# Designing a minibinder for bleomycin resistance protein

The surface to be covered on bleomycin resistance protein, from Pseudomonadota, is a stretch of strands bordered by loops, with a mix of aromatic, polar and charged side chains. A helical minibinder of 87 residues lies across it.

Target sequence: MSIQPFIRCNDITVSLPFYTEVLDFNTLQAPDPDPTSFMSMYAFLERDGDRVHLSQHAGDGVFGNVIYVNVTNLDEVYKGFTNNGLTVKDKAGITMQPVEQTWGMKEFSVADPDGNRLTFGQDL

Starting binder: SEKRKELLEFFKKLFREELEKVKKIVKEKGKEYISDKEIFDLVVYAVSRVYRVALIAVEDGKDYSFEDIKKAIEEAKKEALEKFLSL

The predicted pose of the binder on its target:
């Protein structure tokens, strides 16, 4: 079984580079630069076999979504993101740097340009 | 991939055709007050949802039927016309 979340974005020209350049997602289908194309506001992304839909379309989700991503190499993933330019700043109530939690997970969180969040976690 | 490119080109052609069909429907129903942008967004809604299913099938190495795609587009278009334009 697989789950393919839709991530709502306000401006795909801003969100796409964040996901592809900072979070190291691969593009399966890029948005068409022609604004009269039906594909100008959508991208289909993949990382490590997990697929994500990035969409500006109303009705393809809400802003402020939270996605949990299980990984087996958390420190390596985090280092990769920071090497790619991820700016990590503390926010109230949100773990933005790797932290070993009391519930048996090591976790960090990423906020995208529109306030959607990905929490990456690895079993301790 | 070449399959993704072929699929996209097929859907671009289909999108242009469906856009013109919906413009005619709106005119025939006397609803010219509906903007070109609203018509565009409606057809994008219908076409892109079917396209995403076909795209996933291509990524899974599965076949798809252009006839089934056209049927799915017609159903999505009917739903969108009723939902957004009360047609």
């Amino acid at each position: 079984m697989s789950i393919q979340p839709f991530i709502r974005c306000n401006d795909i020209t801003v969100s796409l580079p964040f996901y592809t350049e900072v979070l190291d997602f691969n593009t399966l289908q890029a948005p068409d630069p022609d604004p009269t194309s039906f594909m100008s506001m959508y991208a289909f992304l993949e990382r490590d076999g997990d697929r994500v839909h990035l969409s500006q379309h109303a009705g393809d989700g809400v802003f402020g979504n939270v996605i949990y991503v299980n990984v087996t190499n958390l420190d390596e993933v985090y280092k990769g993101f920071t090497n790619n330019g991820l700016t990590v700043k503390d926010k109230a109530g949100i773990t933005m740097q790797p932290v070993e939690q009391t519930w048996g997970m090591k976790e960090f969180s990423v906020a995208d340009p529109d306030g959607n969040r990905l929490t990456f976690g690895q079993d301790l | 991939s070449e399959k993704r490119k072929e699929l996209l080109e097929f859907f671009k052609k289909l999108f242009r055709e469906e856009l013109e069909k919906v413009k005619k429907i709106v005119k025939e129903k006397g609803k010219e007050y509906i903007s070109d942008k609203e018509i565009f967004d409606l057809v994008v809604y219908a076409v892109s949802r079917v396209y995403r299913v076909a795209l996933i099938a291509v990524e899974d190495g599965k076949d798809y039927s252009f006839e089934d795609i056209k049927k799915a587009i017609e159903e999505a278009k009917k739903e969108a016309l009723e939902k957004f334009l009360s047609l």

All structures and binding changes here come from computational predictions, not measurements. Each trial mutates the working design, the best binder so far, and is compared with it.

## Trial 1: Alanine in place of Arg52, leucine in place of Ile56

What happens to affinity when these mutations enter the binder's second helix?

Result: Predicted affinity falls. Arg52 forms a salt bridge with target Asp60 and rests on target Phe6 and Tyr42, while Ile56 meets target Phe44 and His53. The variant cannot be placed reliably, and neither mutation can be blamed alone.

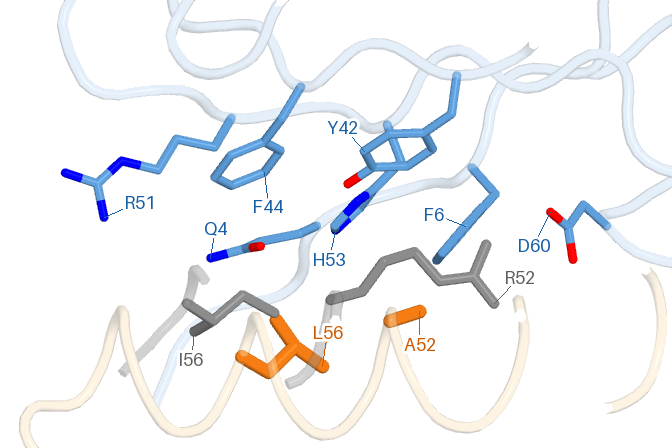
Alanine in place of Arg52 and leucine in place of Ile56, old side chains gray and new orange, with target residues including Tyr42, Phe44 and Asp60 in blue. Here and below, any dashes link polar atoms that lie close in one sampled model; the text goes by what most predictions agree on, which may be fewer bonds.

## Trial 2: Glutamate in place of Lys12

What is the verdict on this charge reversal in the first helix?

Result: Beneficial, as predicted binding goes, and Glu12 is kept. Lysine's salt bridge with target Asp32 gives way to two neighboring negative charges. However, glutamate hydrogen-bonds to target Ser37 and lies against Ser37 and Phe38, while binder Arg16 gains a salt bridge with target Asp34. These gains apparently outweigh the repulsion.

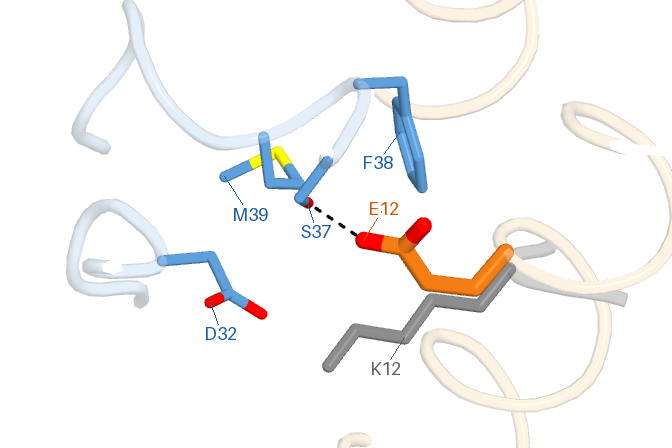
Glutamate in place of Lys12, beside target Asp32, Ser37 and Phe38.

## Trial 3: Serine in place of Val44

How does this variant stack up against the working design?

Result: Ahead in predicted binding, so Ser44 stays. This second-helix position keeps its contact with target Phe38 and loses target His57, while binder Tyr45 gains a hydrogen bond to the backbone of target Gly59. A smaller side chain may let the helix settle better.

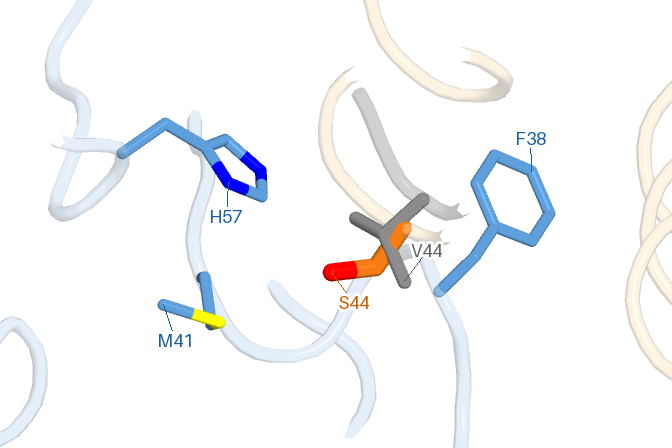
Serine in place of Val44, near target Phe38 and His57.

## Trial 4: Methionine in place of both Asp41 and Arg52

What do two new methionines do to affinity?

Result: Computed affinity drops sharply. Both make contacts, binder Met41 with target Met41 and His57, and Met52 with target Met39, Tyr42, Phe44 and His53. Yet the salt bridge to target Asp60 and Tyr45's bond to target Gly59 disappear. Extra hydrophobic contact seems a poor substitute for these polar links.

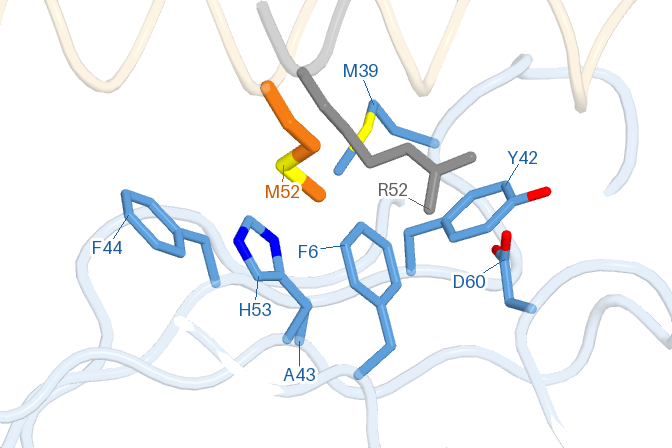
Methionine in place of Arg52, near target Tyr42, Phe44 and Asp60.

## Trial 5: Lysine in place of Glu12, serine in place of Asp60

What is the verdict on this pair?

Result: Strongly detrimental in the prediction, with no dependable bound arrangement. The pair undoes the helpful Glu12 mutation and removes binder Asp60, the salt-bridge partner of target Arg51. Both losses could contribute.

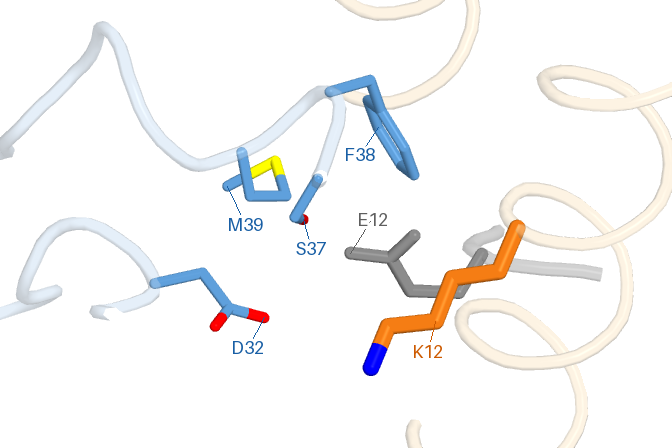
Lysine in place of Glu12, with target Asp32, Ser37 and Phe38.

## Trial 6: Glutamine in place of Arg4, isoleucine in place of Glu59

Where does this variant stand against the working design?

Result: Ahead in modelled binding, and both mutations carry forward. In the first helix, Gln4 preserves a hydrogen bond to the backbone of target Leu28 and adds one to target Gln29. In the second, Ile59 sits against target Leu28 and Phe44, nonpolar strand residues that glutamate only grazes. Either change could supply the gain.

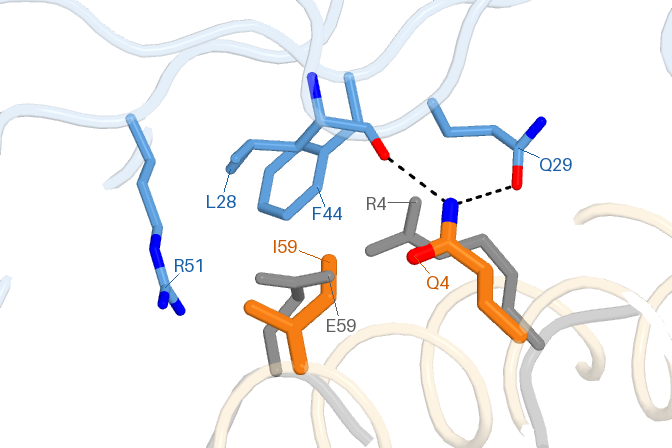
Glutamine in place of Arg4 and isoleucine in place of Glu59, near target Leu28, Gln29 and Phe44.

## Trial 7: Asparagine in place of Glu12, glutamine in place of Tyr45

How does affinity respond to these two amides?

Result: It is predicted to fall. Asn12 removes the charge repulsion and hydrogen-bonds to target Asp32 and Ser37. Gln45, however, loses tyrosine's hold on target His57 and Gly59, and binder Arg16 loses a hydrogen bond to target Thr36. The missing ring is a plausible cause, though untested alone.

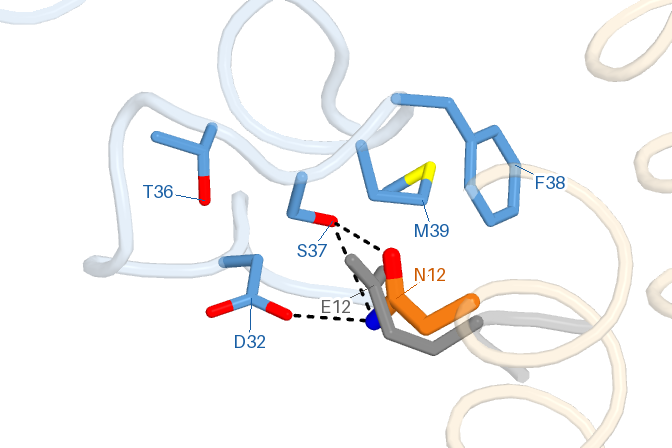
Asparagine in place of Glu12, beside target Asp32, Ser37 and Phe38.

## Trial 8: Arginine in place of Gln4, lysine in place of Glu12

What is the verdict on restoring these starting residues?

Result: Highly detrimental to predicted binding. The binder sits differently, and neither residue keeps a steady contact, so the hydrogen bonds from these positions to target Leu28, Gln29 and Ser37 are gone. Those bonds may help position the first helix.

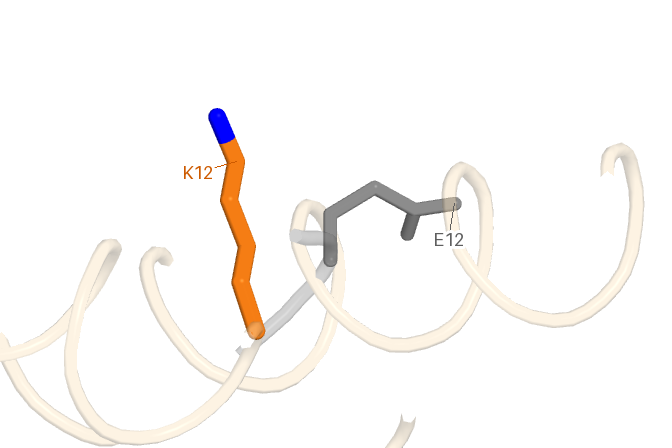
Lysine in place of Glu12, with the earlier binder overlaid on the variant and no target residue drawn.

## Trial 9: Histidine in place of Asp41, isoleucine in place of Asp60

How does this variant compare with the working design?

Result: Far behind in computed binding. His41 gains contact with target Met41, but Ile60 merely brushes target Arg51 and cannot form aspartate's salt bridge. Binder Arg16 also loses its bridge to target Asp34. Both trials replacing binder Asp60 fare badly, suggesting that its charge matters, although each includes another mutation.

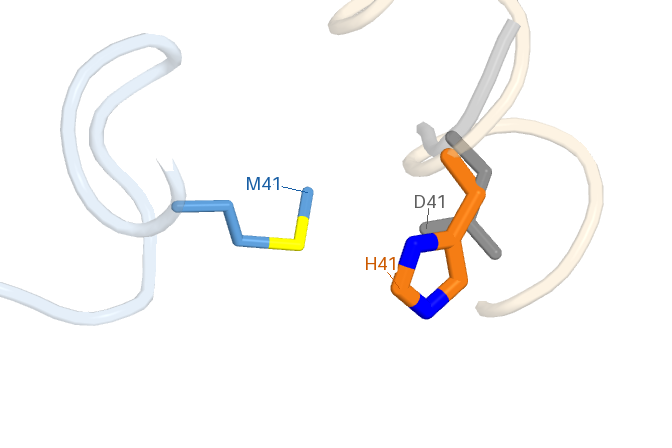
Histidine in place of Asp41, beside target Met41.

## Trial 10: Leucine in place of Phe15, arginine in place of Tyr51

What happens to affinity when these two rings are exchanged?

Result: Expected affinity plunges, and the binder's placement becomes uncertain. In the working design both rings contact target Phe38, and Tyr51 also meets target Gln29 and Met39. A smaller residue and a charged one probably suit this largely hydrophobic patch poorly.

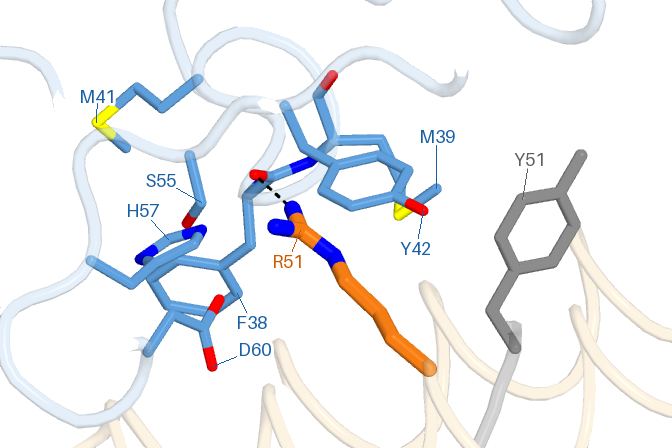
Arginine in place of Tyr51, with target Phe38, Met39 and Tyr42.

## Trial 11: Asparagine in place of Lys29, methionine in place of Ser48

What is the verdict on this combination?

Result: Neutral in the prediction, so neither is adopted. Binder position 29 has no steady target contact either way. Met48, in the second helix, reaches target Phe38, Met39 and Tyr42, where serine makes little contact, and binder Tyr45 gains a hydrogen bond to target Asp60. The added contacts bring no evident benefit.

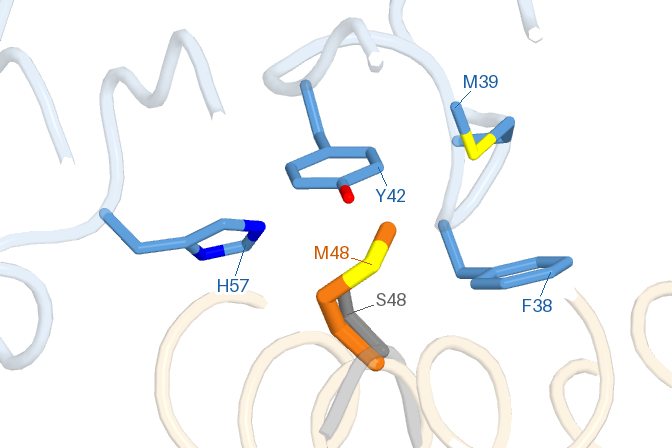
Methionine in place of Ser48, among target Phe38, Met39, Tyr42 and His57.

## Trial 12: Leucine in place of Ser48, threonine in place of Arg52

How does this variant measure up to the working design?

Result: Far behind in predicted binding, with no trustworthy placement. Threonine has neither arginine's reach nor its charge for pairing with target Asp60. That fits the earlier Arg52 replacements, though leucine may contribute too.

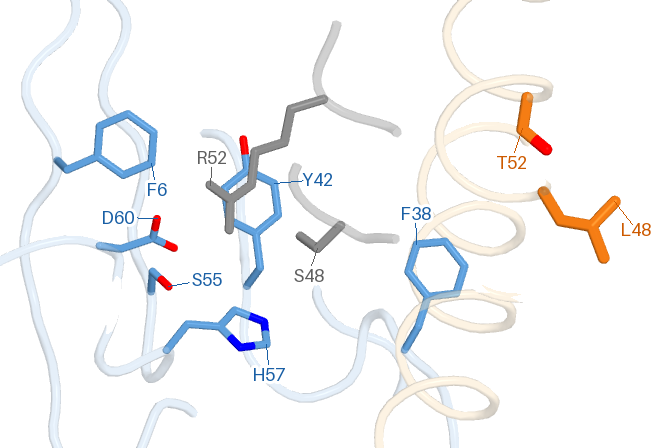
Leucine in place of Ser48 and threonine in place of Arg52, overlaid on the working design's position near target Phe38, Tyr42 and Asp60.

## Trial 13: Phenylalanine in place of Tyr51

What does removing this hydroxyl do to affinity?

Result: Predicted affinity holds steady, and Tyr51 remains. Phenylalanine loses the hydrogen bond to target Gln29 but still lies against Gln29, Phe38 and Met39. The ring appears to do most of the work.

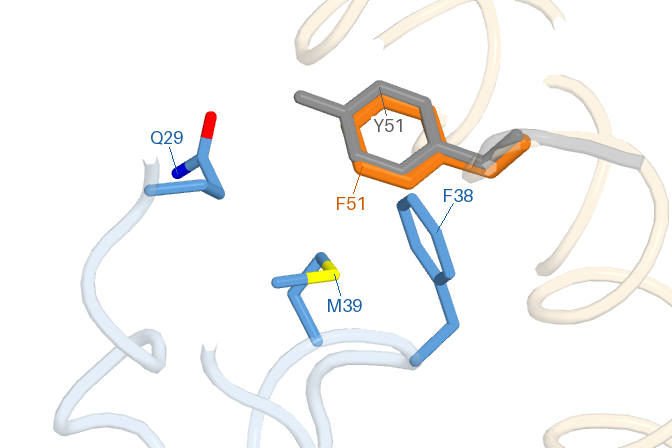
Phenylalanine in place of Tyr51, beside target Gln29, Phe38 and Met39.

## Trial 14: Threonine in place of Phe40, leucine in place of Ser44

What is the verdict on these second-helix mutations?

Result: Detrimental to modelled binding. Thr40 loses phenylalanine's contact with target Thr36. Leu44 touches target Phe38 and His57, as valine does in the starting binder. This fits a preference for a small residue at 44, but the lost ring could also explain it.

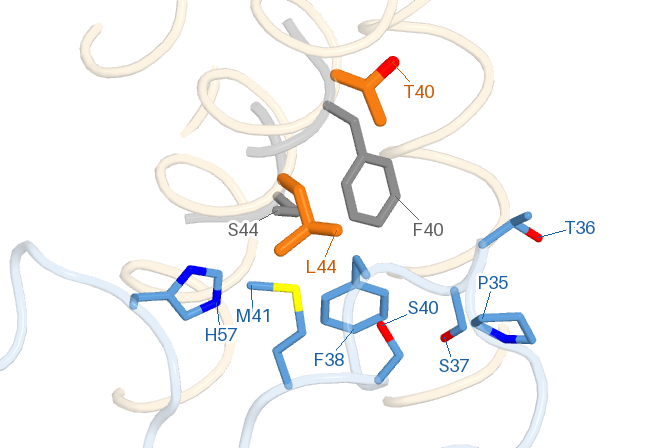
Threonine in place of Phe40 and leucine in place of Ser44, near target Thr36, Phe38 and His57.

## Trial 15: Leucine in place of Phe40, glutamate in place of Arg52

How does this variant fare against the working design?

Result: Behind in predicted binding. Leu40 preserves the contact with target Thr36. Glu52 rests on target Phe6 and Tyr42 but puts a negative charge beside target Asp60. Trading attraction for repulsion is the likelier cause.

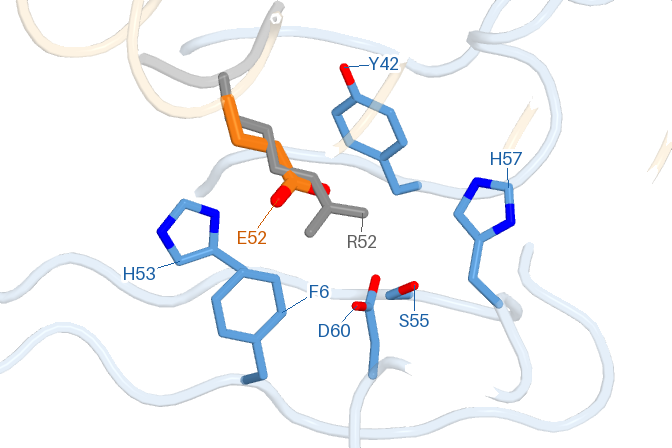
Glutamate in place of Arg52, near target Phe6, Tyr42 and Asp60.

## Trial 16: Glutamine in place of Phe15

What happens to affinity with a polar residue at this first-helix position?

Result: Computed affinity falls. Glutamine stays against target Phe38 and adds hydrogen bonds to the backbone of target Thr36 and Phe38, but binder Arg16 loses its links to target Asp34 and Thr36. The new bonds apparently cannot repay the loss of those links and the aromatic ring.

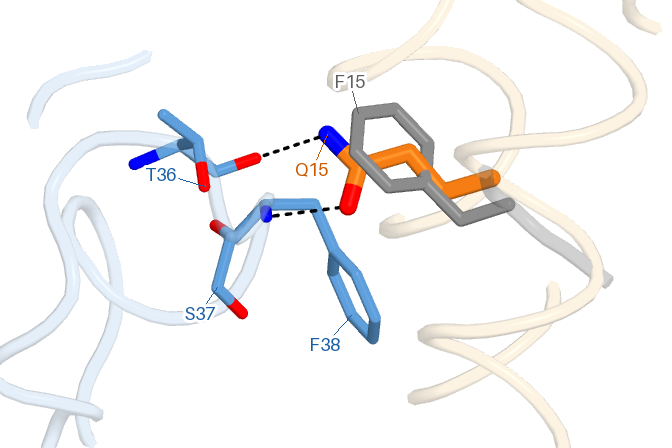
Glutamine in place of Phe15, beside target Thr36, Ser37 and Phe38.

## Trial 17: Valine in place of Phe11, methionine in place of Ser48

What is the verdict on this pairing?

Result: Beneficial to predicted binding, and both are kept. Val11, in the first helix, retains contact with target Phe38. Met48 spans target Phe38, Met39, Tyr42 and His57, and binder Tyr45 again bonds to target Asp60. Since the Met48 variant of trial 11 is neutral, valine may help on its own or by letting methionine fit better.

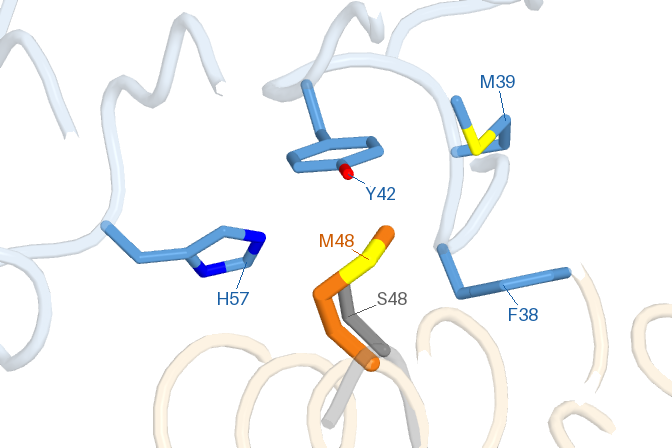
Methionine in place of Ser48, with target Phe38, Met39, Tyr42 and His57.

## Trial 18: Lysine in place of Phe66

How does this variant stack up against the working design?

Result: Roughly level in predicted binding, so Phe66 stays. Neither side chain at this third-helix position makes steady target contact, which probably explains the indifference.

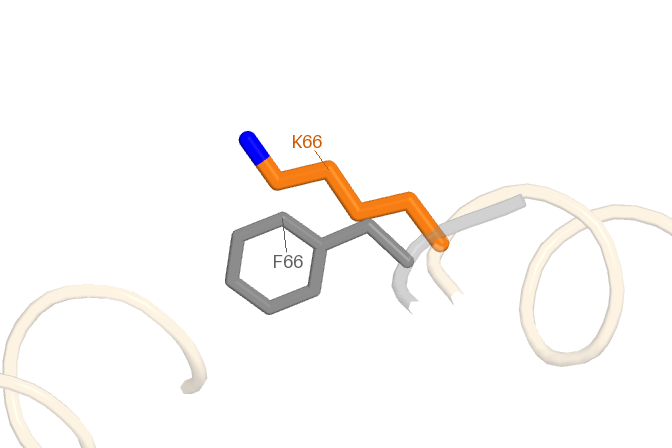
Lysine in place of Phe66, with no target residue drawn.

## The final design

The best design comes from trial 17 and is predicted to bind far better than the starting binder, with a confidently modelled interface. It carries the new residues Gln4, Val11, Glu12, Ser44, Met48 and Ile59.

Final binder: SEKQKELLEFVEKLFREELEKVKKIVKEKGKEYISDKEIFDLVSYAVMRVYRVALIAVIDGKDYSFEDIKKAIEEAKKEALEKFLSL

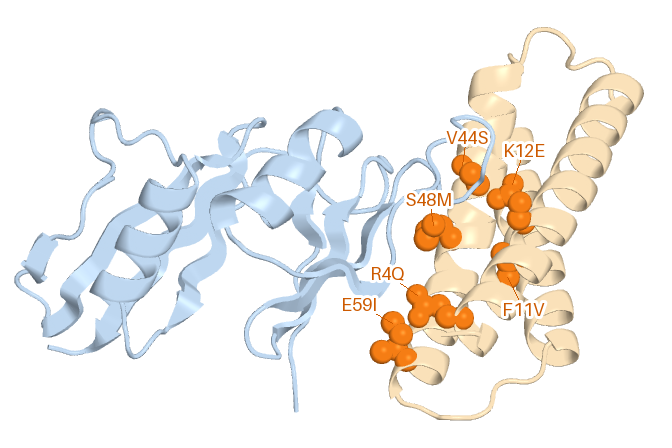
The whole final complex, target pale blue and binder pale orange, with side chains that differ from the start as orange spheres.

## What this target wants from a binder

The predictions favor a hydrophobic enclosure around target Phe38, built from binder Leu8, Val11, Phe15, Val47, Met48 and Tyr51. Phenylalanine beats glutamine at binder position 15, tyrosine or phenylalanine serves at 51, and small serine is preferred at 44. Nonpolar binder residues Leu55, Ile56 and Ile59 cover target Phe44 on the strands.

Around this core, they favor salt bridges from binder Arg52 to target Asp60, binder Asp60 to target Arg51, and binder Arg16 to target Asp34, though none is tested in isolation. The favored hydrogen bonds join binder Gln4 to target Leu28 and Gln29, binder Glu12 to target Ser37, and binder Tyr45 to target Gly59 and Asp60.

On the binder, the predictions argue against lysine at 12, neutral or acidic residues at 52, and loss of the charge at 60. They also discourage judging a mutation by its own contacts alone, since a new bond at one position can come with losses at its neighbors.